# Varying an antibody Fv against phosphoglycerate mutase

The target is phosphoglycerate mutase from Xanthomonadaceae.

Target sequence: MQTTFIVVRHAEKLAGGAEDPPLDGDGQARAQALAQTLAEVPLQAVYSTPTRRTRETAAPVAAAMGLEVRDYDPGLAPSELATMLHIRHAGDTVLLVGHSNTVPGIVTALCACPVDPLTEEDYGDLYLVRLSADGEATMERGRF

Starting Fv, with heavy (H:) and light (L:) chains each numbered sequentially: VH: QVQLQESGPGLVKPSETLSLTCTVSGFSVSDAFLHWVRQAPGKGLEWLGVIFASGKTYYNTPFTSRLTISVDTSKNQFSLKLSSVTAADTAVYYCARDDYGNLDHWGQGTLVTVSS VL: EIVLTQSPDFQSVTPKEKVTITCRASQSVLFFLHWYQQKPDQSPKLLIKHVSTLHSGIPSRFSGSGSGTDFTLTINSLEAEDAATYYCQQVFLGRWTFGQGTKLEIK

Predicted starting complex, target first:
């Protein structure tokens, strides 16, 4: 039994003063690229925080898989989120979309491995965490 | 205020079924993950199983053939049945609520003795 | 199956002493390790969650550390009321397990 978590930051957002900005054109293209990158991955669940930019990043791949985008509480500590995922998705492959300030902590909580901080300019990093039932954890970085 | 309370017979004959109920208040059984844990006299804690808010159950491996955990949403209760008991099943039985993998609220426990 | 082995099984302790209890897992459980206190004839009480986070209302003399397979509970200045049995507990990929317990008694 293998459990897989794919964790990404939301794609590029529309600049300006909007309270909850949607993706911009580059962001929309990146969301499509995520769907292509994960086209052969058998996702069982897709999660995002309840913002437009995170939900819109998740939307193309979720639609391609016939899945709903599920919200997770942005106020959860990374350890609480990681535990919820461990309990609910043992044996599953799951996508999570978060934010530059939260994604590295979420990945660390899932793998117990070091992850460098992201800046507001860092888009396109994809973190693949694989867990075996025997306690082995691996993390691979990719791009989308 | 969150409370859990175990109830059931304190004495069960060998080979019969041990049956316990946990009554909860301050939250709905349909909104929580709920556990049974036992402790034989003078021994440590032993995890028995969990029921998820969805109704899905997971049991500790030694108990998979004998244990049933179920929920009654109308009474805000969940229950444990352990079949084919022996003296080794004598223990204090606790119900507890899950809080992201830890057990943050426990019942007071009820002693069940398996004896002829 | 994941086994948690605590050390020591038993310790006689003196008030104001620093006390250290260890928990070793048979495989990595990452950060999914919690600690409980159980006083005689009482239900267990959550002390520390996710290795190092004190539960609400727990005195600051308690602390936790570790990751992976090796975890430590520390009582920095023991009080008489801390005489109890202590358990570690893990939940890796939906599998809950308790350690065998460490009993602390006042000398």
């Amino acid at each position: 039994m293998q459990t897989t978590f794919i964790v990404v930051r939301h794609a590029e957002k529309l600049a300006g003063g909007a309270e909850d900005p949607p993706l911009d054109g580059d962001g929309q293209a990146r969301a499509q690229a995520l769907a292509q990158t994960l086209a052969e991955v058998p996702l069982q669940a897709v999660y995002s925080t309840p913002t437009r930019r995170t939900r819109e990043t998740a939307a193309p791949v979720a639609a391609a898989m016939g899945l709903e985008v599920r919200d997770y509480d942005p106020g959860l500590a990374p350890s609480e989120l990681a535990t919820m995922l461990h309990i609910r998705h043992a044996g599953d492959t799951v996508l999570l979309v978060g934010h530059s300030n939260t994604v590295p902590g979420i990945v660390t909580a899932l793998c117990a491995c070091p992850v460098d901080p992201l800046t507001e300019e860092d888009y396109g990093d994809l973190y693949l965490v694989r867990l075996s039932a025997d306690g082995e954890a691996t993390m691979e970085r990719g791009r989308f | 205020q969150v409370q859990l309370q175990e109830s059931g017979p304190g004495l069960v004959k060998p080979s019969e079924t041990l049956s316990l109920t946990c009554t909860v208040s301050g939250f709905s059984v349909s909104d929580a993950f709920l556990h049974w844990v036992r402790q034989a006299p003078g021994k440590g804690l032993e995890w028995l199983g969990v029921i998820f808010a969805s109704g899905k159950t997971y049991y500790n491996t030694p108990f998979t053939s004998r244990l049933t955990i179920s929920v009654d949403t109308s009474k805000n209760q969940f229950s444990l049945k352990l079949s084919s008991v022996t003296a080794a099943d004598t223990a204090v039985y606790y119900c507890a609520r899950d809080d992201y993998g830890n057990l943050d609220h426990w019942g007071q426990g009820t002693l069940v003795t398996v004896s002829s | 199956e994941i086994v948690l082995t605590q050390s020591p099984d038993f310790q006689s302790v003196t008030p104001k002493e620093k006390v250290t209890i260890t928990c070793r897992a048979s495989q990595s459980v990452l950060f999914f390790l919690h600690w409980y206190q159980q006083k005689p004839d009482q239900s267990p009480k959550l002390l520390i969650k996710h290795v190092s986070t004190l539960h609400s209302g727990i005195p600051s003399r308690f602390s936790g550390s570790g990751s992976g397979t090796d975890f430590t509970l520390t009582i920095n200045s023991l009080e008489a009321e801390d005489a109890a049995t202590y358990y570690c507990q893990q939940v890796f990929l939906g599998r809950w397990t308790f350690g065998q317990g460490t009993k602390l008694e006042i000398k």

Every structure and outcome here comes from computation, not measurement.

## Trial 1: L:p.Trp96Tyr

In the starting design, L:Trp96 of CDR-L3 rests against Ile87 on a target helix. What does tyrosine here do to the interaction?

Result: It greatly loosens the predicted interaction, so the starting design remains the current lead. The variant cannot be placed on the target with confidence. Tyrosine's smaller, more polar ring may cover the isoleucine poorly.

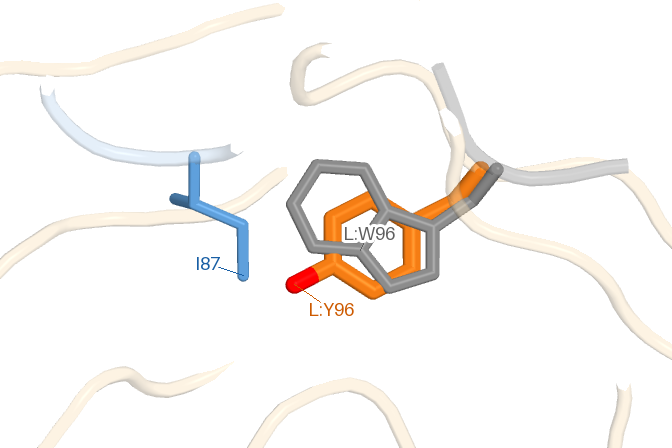
L:p.Trp96Tyr beside target Ile87, with the old side chain gray, the new one orange and the target blue. Each close-up shows one of several predicted models, with close polar atoms joined by dashes; the discussion ignores those that don't recur across predictions.

## Trial 2: H:p.Phe33Asp

H:Phe33 in CDR-H1 also leans on target Ile87. If it becomes aspartate, does binding go down?

Result: No, predicted binding goes up, and this becomes the current lead. H:Asp33 forms a salt bridge with target Arg88, while L:Gln27 loses a hydrogen bond to the target's Asp134 backbone. Engaging the arginine is probably worth more than another ring on an already well-covered isoleucine.

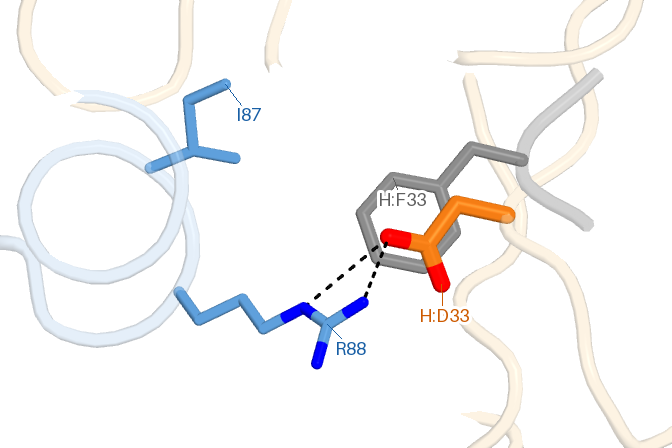
H:p.Phe33Asp with target Ile87 and Arg88.

## Trial 3: L:p.Gln27Asn

L:Gln27 in CDR-L1 reaches a target loop, hydrogen-bonding to the Ala133 backbone and touching Asp134. Would asparagine give a better binder?

Result: No, a worse one is predicted, so glutamine stays. Asparagine still touches target Asp134 but bonds to that residue's backbone instead. Being one carbon shorter, it may fall short of target Ala133.

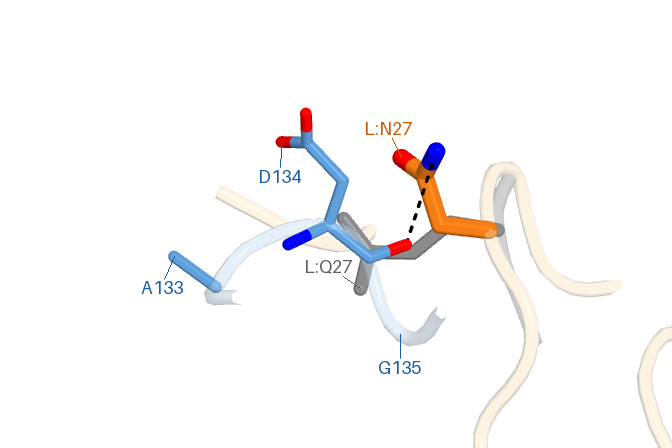
L:p.Gln27Asn with target Ala133, Asp134 and Gly135.

## Trial 4: L:p.Phe32Ala and L:p.Val91Thr

L:Phe32 in CDR-L1 covers target Ala82, Thr83 and His86, and L:Val91 in CDR-L3 meets target Ile87. What is the expected outcome of changing them to alanine and threonine?

Result: Probably much diminished binding, and the pair is dropped. L:Ala32 only grazes target Thr83, as L:Thr91 does Thr83 and Ile87, and L:Leu93 loses its backbone hydrogen bond to target His86. L:Phe31 gains contact with target Ala109 and L:Lys49 pairs with target Glu80, but these apparently cannot offset thinner packing along the helix.

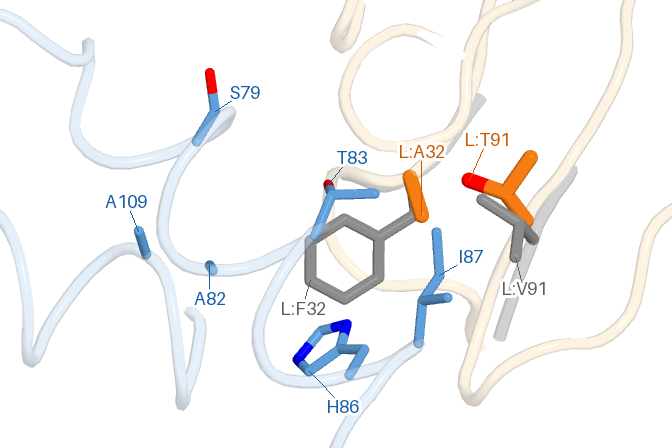
L:p.Phe32Ala and L:p.Val91Thr with target Ala82, Thr83, His86 and Ile87.

## Trial 5: L:p.Phe31Arg and L:p.Leu33Phe

In CDR-L1, L:Phe31 touches Ala112 on a target loop, while L:Leu33 has no lasting target contact. Would arginine and phenylalanine, respectively, make the Fv bind any differently from the current lead?

Result: Yes, it is predicted to bind far more strongly, and both mutations are carried forward. L:Arg31 still touches target Ala112, and L:Phe33 makes no consistent contact. The gains lie elsewhere: L:Leu30 reaches target Ala137, framework L:Lys49 forms a salt bridge with target Glu80, and L:His50 settles against target Thr83. The light chain may sit differently, though neither mutation can take the credit alone.

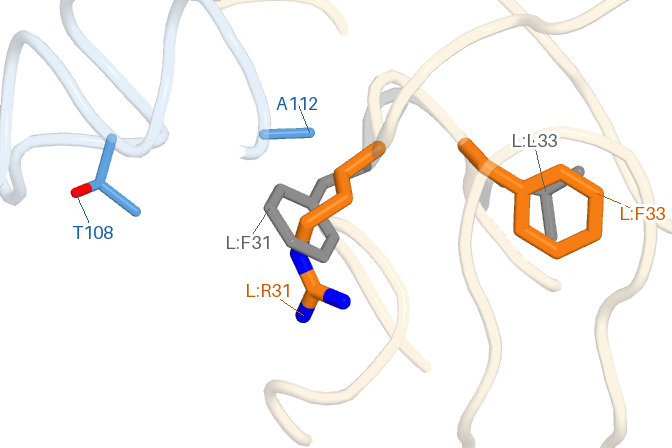
L:p.Phe31Arg and L:p.Leu33Phe with target Thr108 and Ala112.

## Trial 6: H:p.Asp99Arg

H:Asp99 in CDR-H3 holds a negative charge near the target's negative Glu80. Does arginine here favor or disfavor binding?

Result: It favors predicted binding and joins the current lead. H:Arg99 merely brushes target Met84 and Arg88, with no salt bridge to Glu80. The likely benefit is relief from charge repulsion.

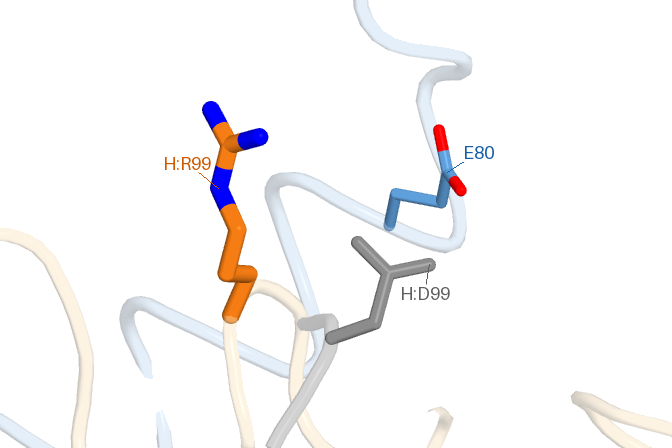
H:p.Asp99Arg with target Glu80.

## Trial 7: L:p.His50Leu and L:p.Leu93Lys

L:His50 in CDR-L2 lies against target Ser79, Glu80 and Thr83, hydrogen-bonding to the last. L:Leu93 in CDR-L3 contacts target Met1, Thr3, His86 and Ala90, and its backbone bonds to that histidine. What do these two mutations do to the interaction?

Result: They sharply loosen the modelled interaction, and neither is kept. No reliable binding pose emerges. Leucine cannot supply histidine's side-chain hydrogen bond, and lysine puts charge where a nonpolar group fits. Either or both could be responsible.

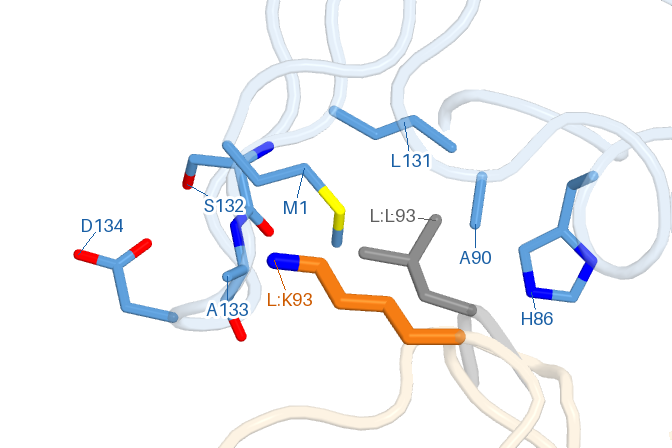
L:p.Leu93Lys laid onto the earlier design's pose, near target Met1, His86, Ala90 and Leu131 through Asp134.

## Trial 8: H:p.Phe52Trp and H:p.Gly101Ile

H:Phe52 in CDR-H2 presses on target Ile87 and Arg88, while H:Gly101 in CDR-H3 skims target Thr83, Met84 and Ile87. If both are enlarged, does binding go down?

Result: Yes, predicted binding drops steeply, and the current lead stands. The Fv's position becomes uncertain. Added bulk may crowd the helix, but this trial cannot say at which site.

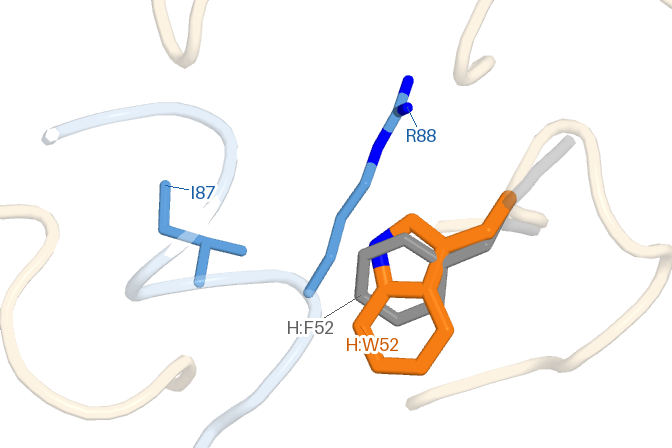
H:p.Phe52Trp laid onto the earlier design's pose, with target Ile87 and Arg88.

## Trial 9: H:p.Tyr100Phe

H:Tyr100 in CDR-H3 sits against target Leu76 and Glu80. Would removing its hydroxyl give a better binder?

Result: No, a roughly equivalent binder is predicted, so tyrosine stays. Phenylalanine keeps both contacts and adds target Met84, while H:Phe52 loses touch with target Arg88. The hydroxyl appears dispensable.

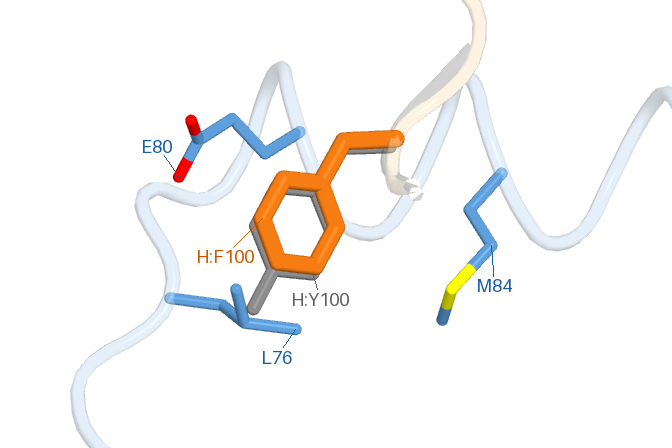
H:p.Tyr100Phe with target Leu76, Glu80 and Met84.

## Trial 10: L:p.Val91Ala

L:Val91 sets its branched, nonpolar side chain against target Ile87. What outcome is expected from trimming it to alanine?

Result: Probably greatly diminished binding, so valine is retained. Alanine scarcely reaches target His86 and Ile87, and H:Phe52 loses contact with target Arg88. Removing two methyl groups likely leaves a gap beside the isoleucine.

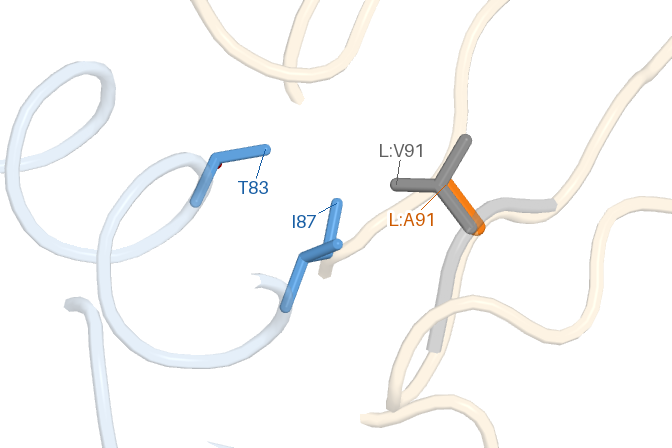
L:p.Val91Ala with target Thr83 and Ile87.

## Trial 11: H:p.Gly101Tyr

H:Gly101 has no side chain and only light contact with target Thr83, Met84 and Ile87. Would tyrosine leave the Fv binding any differently?

Result: Yes, far more weakly in the prediction, and glycine stays. There is no dependable pose to inspect. The loop may pass too near the helix to fit a ring, or need a backbone shape that glycine adopts most easily.

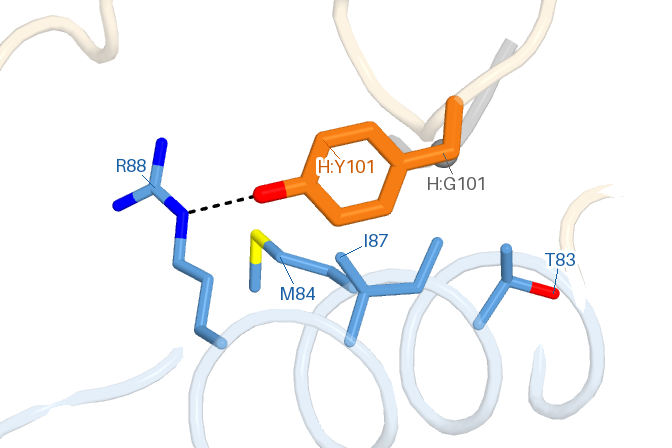
H:p.Gly101Tyr with target Thr83, Met84, Ile87 and Arg88.

## Trial 12: H:p.Tyr100Arg and H:p.Gly101Arg

H:Tyr100 contacts target Leu76 and the acidic Glu80, with H:Gly101 alongside the helix. Do two arginines here favor or disfavor binding?

Result: They strongly disfavor computed binding and are discarded. No convincing complex is predicted. Any attraction to target Glu80 seems outweighed, perhaps by losing the ring, replacing the glycine or lining up three arginines in CDR-H3.

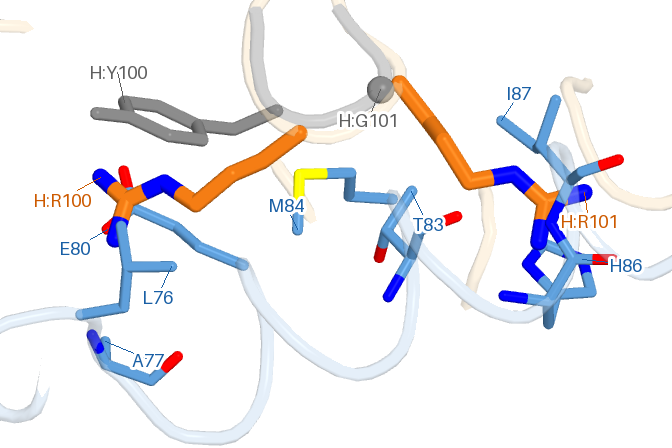
H:p.Tyr100Arg and H:p.Gly101Arg laid onto the earlier design's pose, near target Leu76, Glu80, Thr83, Met84 and Ile87.

## Trial 13: H:p.Tyr100Gly and L:p.Phe32Ala

H:Tyr100 covers target Leu76 and Glu80, and L:Phe32 now spans target Ala82, Thr83, His86 and Leu110. What does removing both rings do to the interaction?

Result: It loosens the predicted interaction severely, so both rings stay. The variant has no trustworthy placement. Lost packing surface is a plausible cause, though the cost of each mutation remains unknown.

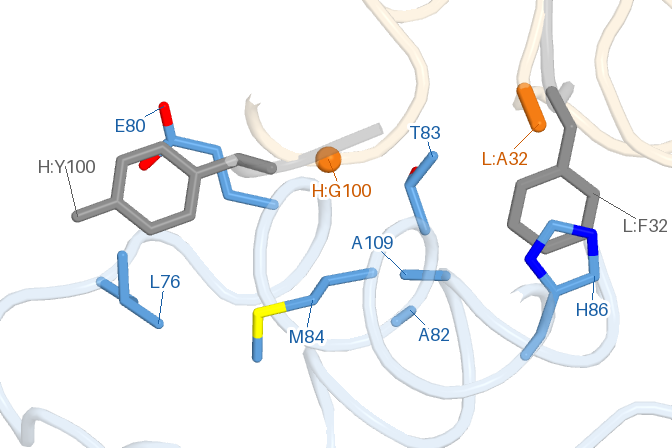
H:p.Tyr100Gly and L:p.Phe32Ala laid onto the earlier design's pose, near target Leu76, Glu80, Ala82, Thr83 and His86.

## Trial 14: H:p.Gly101Tyr and L:p.His50Thr

Both positions border target Thr83, which H:Gly101 grazes and L:His50 hydrogen-bonds to. With tyrosine and threonine in their places, does binding go down?

Result: Yes, modelled binding falls a long way, leaving the current lead unchanged. The pose is again uncertain. H:p.Gly101Tyr causes a large predicted loss alone, so this says little about the threonine.

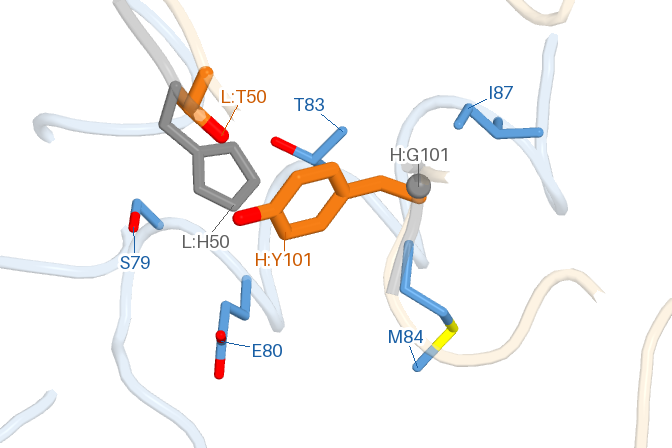
H:p.Gly101Tyr and L:p.His50Thr with target Ser79, Glu80, Thr83, Met84 and Ile87.

## Trial 15: H:p.Asp33Trp and L:p.His50Asn

H:Asp33 pairs with target Arg88, and L:His50 contacts target Ser79, Glu80 and Thr83. Would tryptophan and asparagine give a better binder?

Result: No, the predicted binder is about equivalent, and the pair is not adopted. H:Trp33 trades the salt bridge for packing against target Met84, Ile87 and Arg88, while H:Phe52 loses the latter two. L:Asn50 keeps the contact with target Ser79 and the hydrogen bond to Thr83. Gains and losses may cancel.

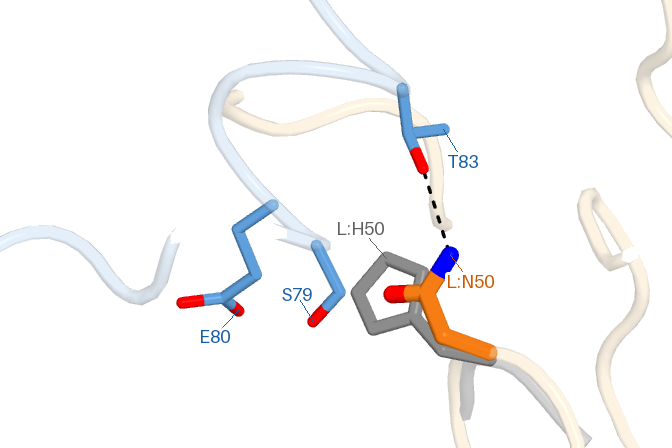
L:p.His50Asn with target Ser79, Glu80 and Thr83.

## The design with H:p.Phe33Asp, H:p.Asp99Arg, L:p.Phe31Arg and L:p.Leu33Phe

These four mutations give the best design of the series, which ranks far above the start and has a confidently predicted interface.

Final sequence: VH: QVQLQESGPGLVKPSETLSLTCTVSGFSVSDADLHWVRQAPGKGLEWLGVIFASGKTYYNTPFTSRLTISVDTSKNQFSLKLSSVTAADTAVYYCARDRYGNLDHWGQGTLVTVSS VL: EIVLTQSPDFQSVTPKEKVTITCRASQSVLRFFHWYQQKPDQSPKLLIKHVSTLHSGIPSRFSGSGSGTDFTLTINSLEAEDAATYYCQQVFLGRWTFGQGTKLEIK

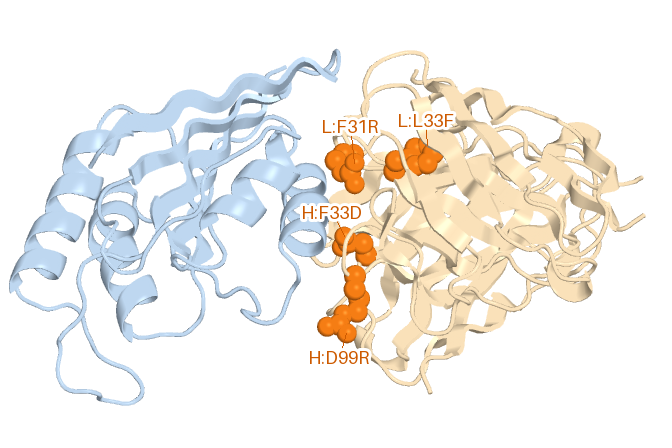
The whole final complex, with the target pale blue, the binder pale orange and side chains that differ from the start as orange spheres.

## What this target wants from a binder

The predictions favor nonpolar cover for the target helix around Thr83, His86 and Ile87. Single mutations support a large aromatic at L:Trp96 and a branched hydrophobic side chain at L:Val91. L:Phe32, L:Leu93 and H:Phe52 also cover this helix but are changed only in pairs, and L:Phe92 does so untested.

Around that core, they favor matched polar groups: H:Asp33 opposite target Arg88, L:Lys49 opposite target Glu80, and L:Gln27 long enough to reach the target's Ala133 backbone. L:His50 supplies a hydrogen bond to target Thr83, which asparagine preserves in a tolerated pairing with H:Trp33. L:Arg31 and L:Phe33 are favored together, and either tyrosine or phenylalanine serves at H:100.

The predictions argue against an acidic residue at H:99 near target Glu80, bulk in place of H:Gly101, and smaller side chains at L:Val91 or L:Trp96.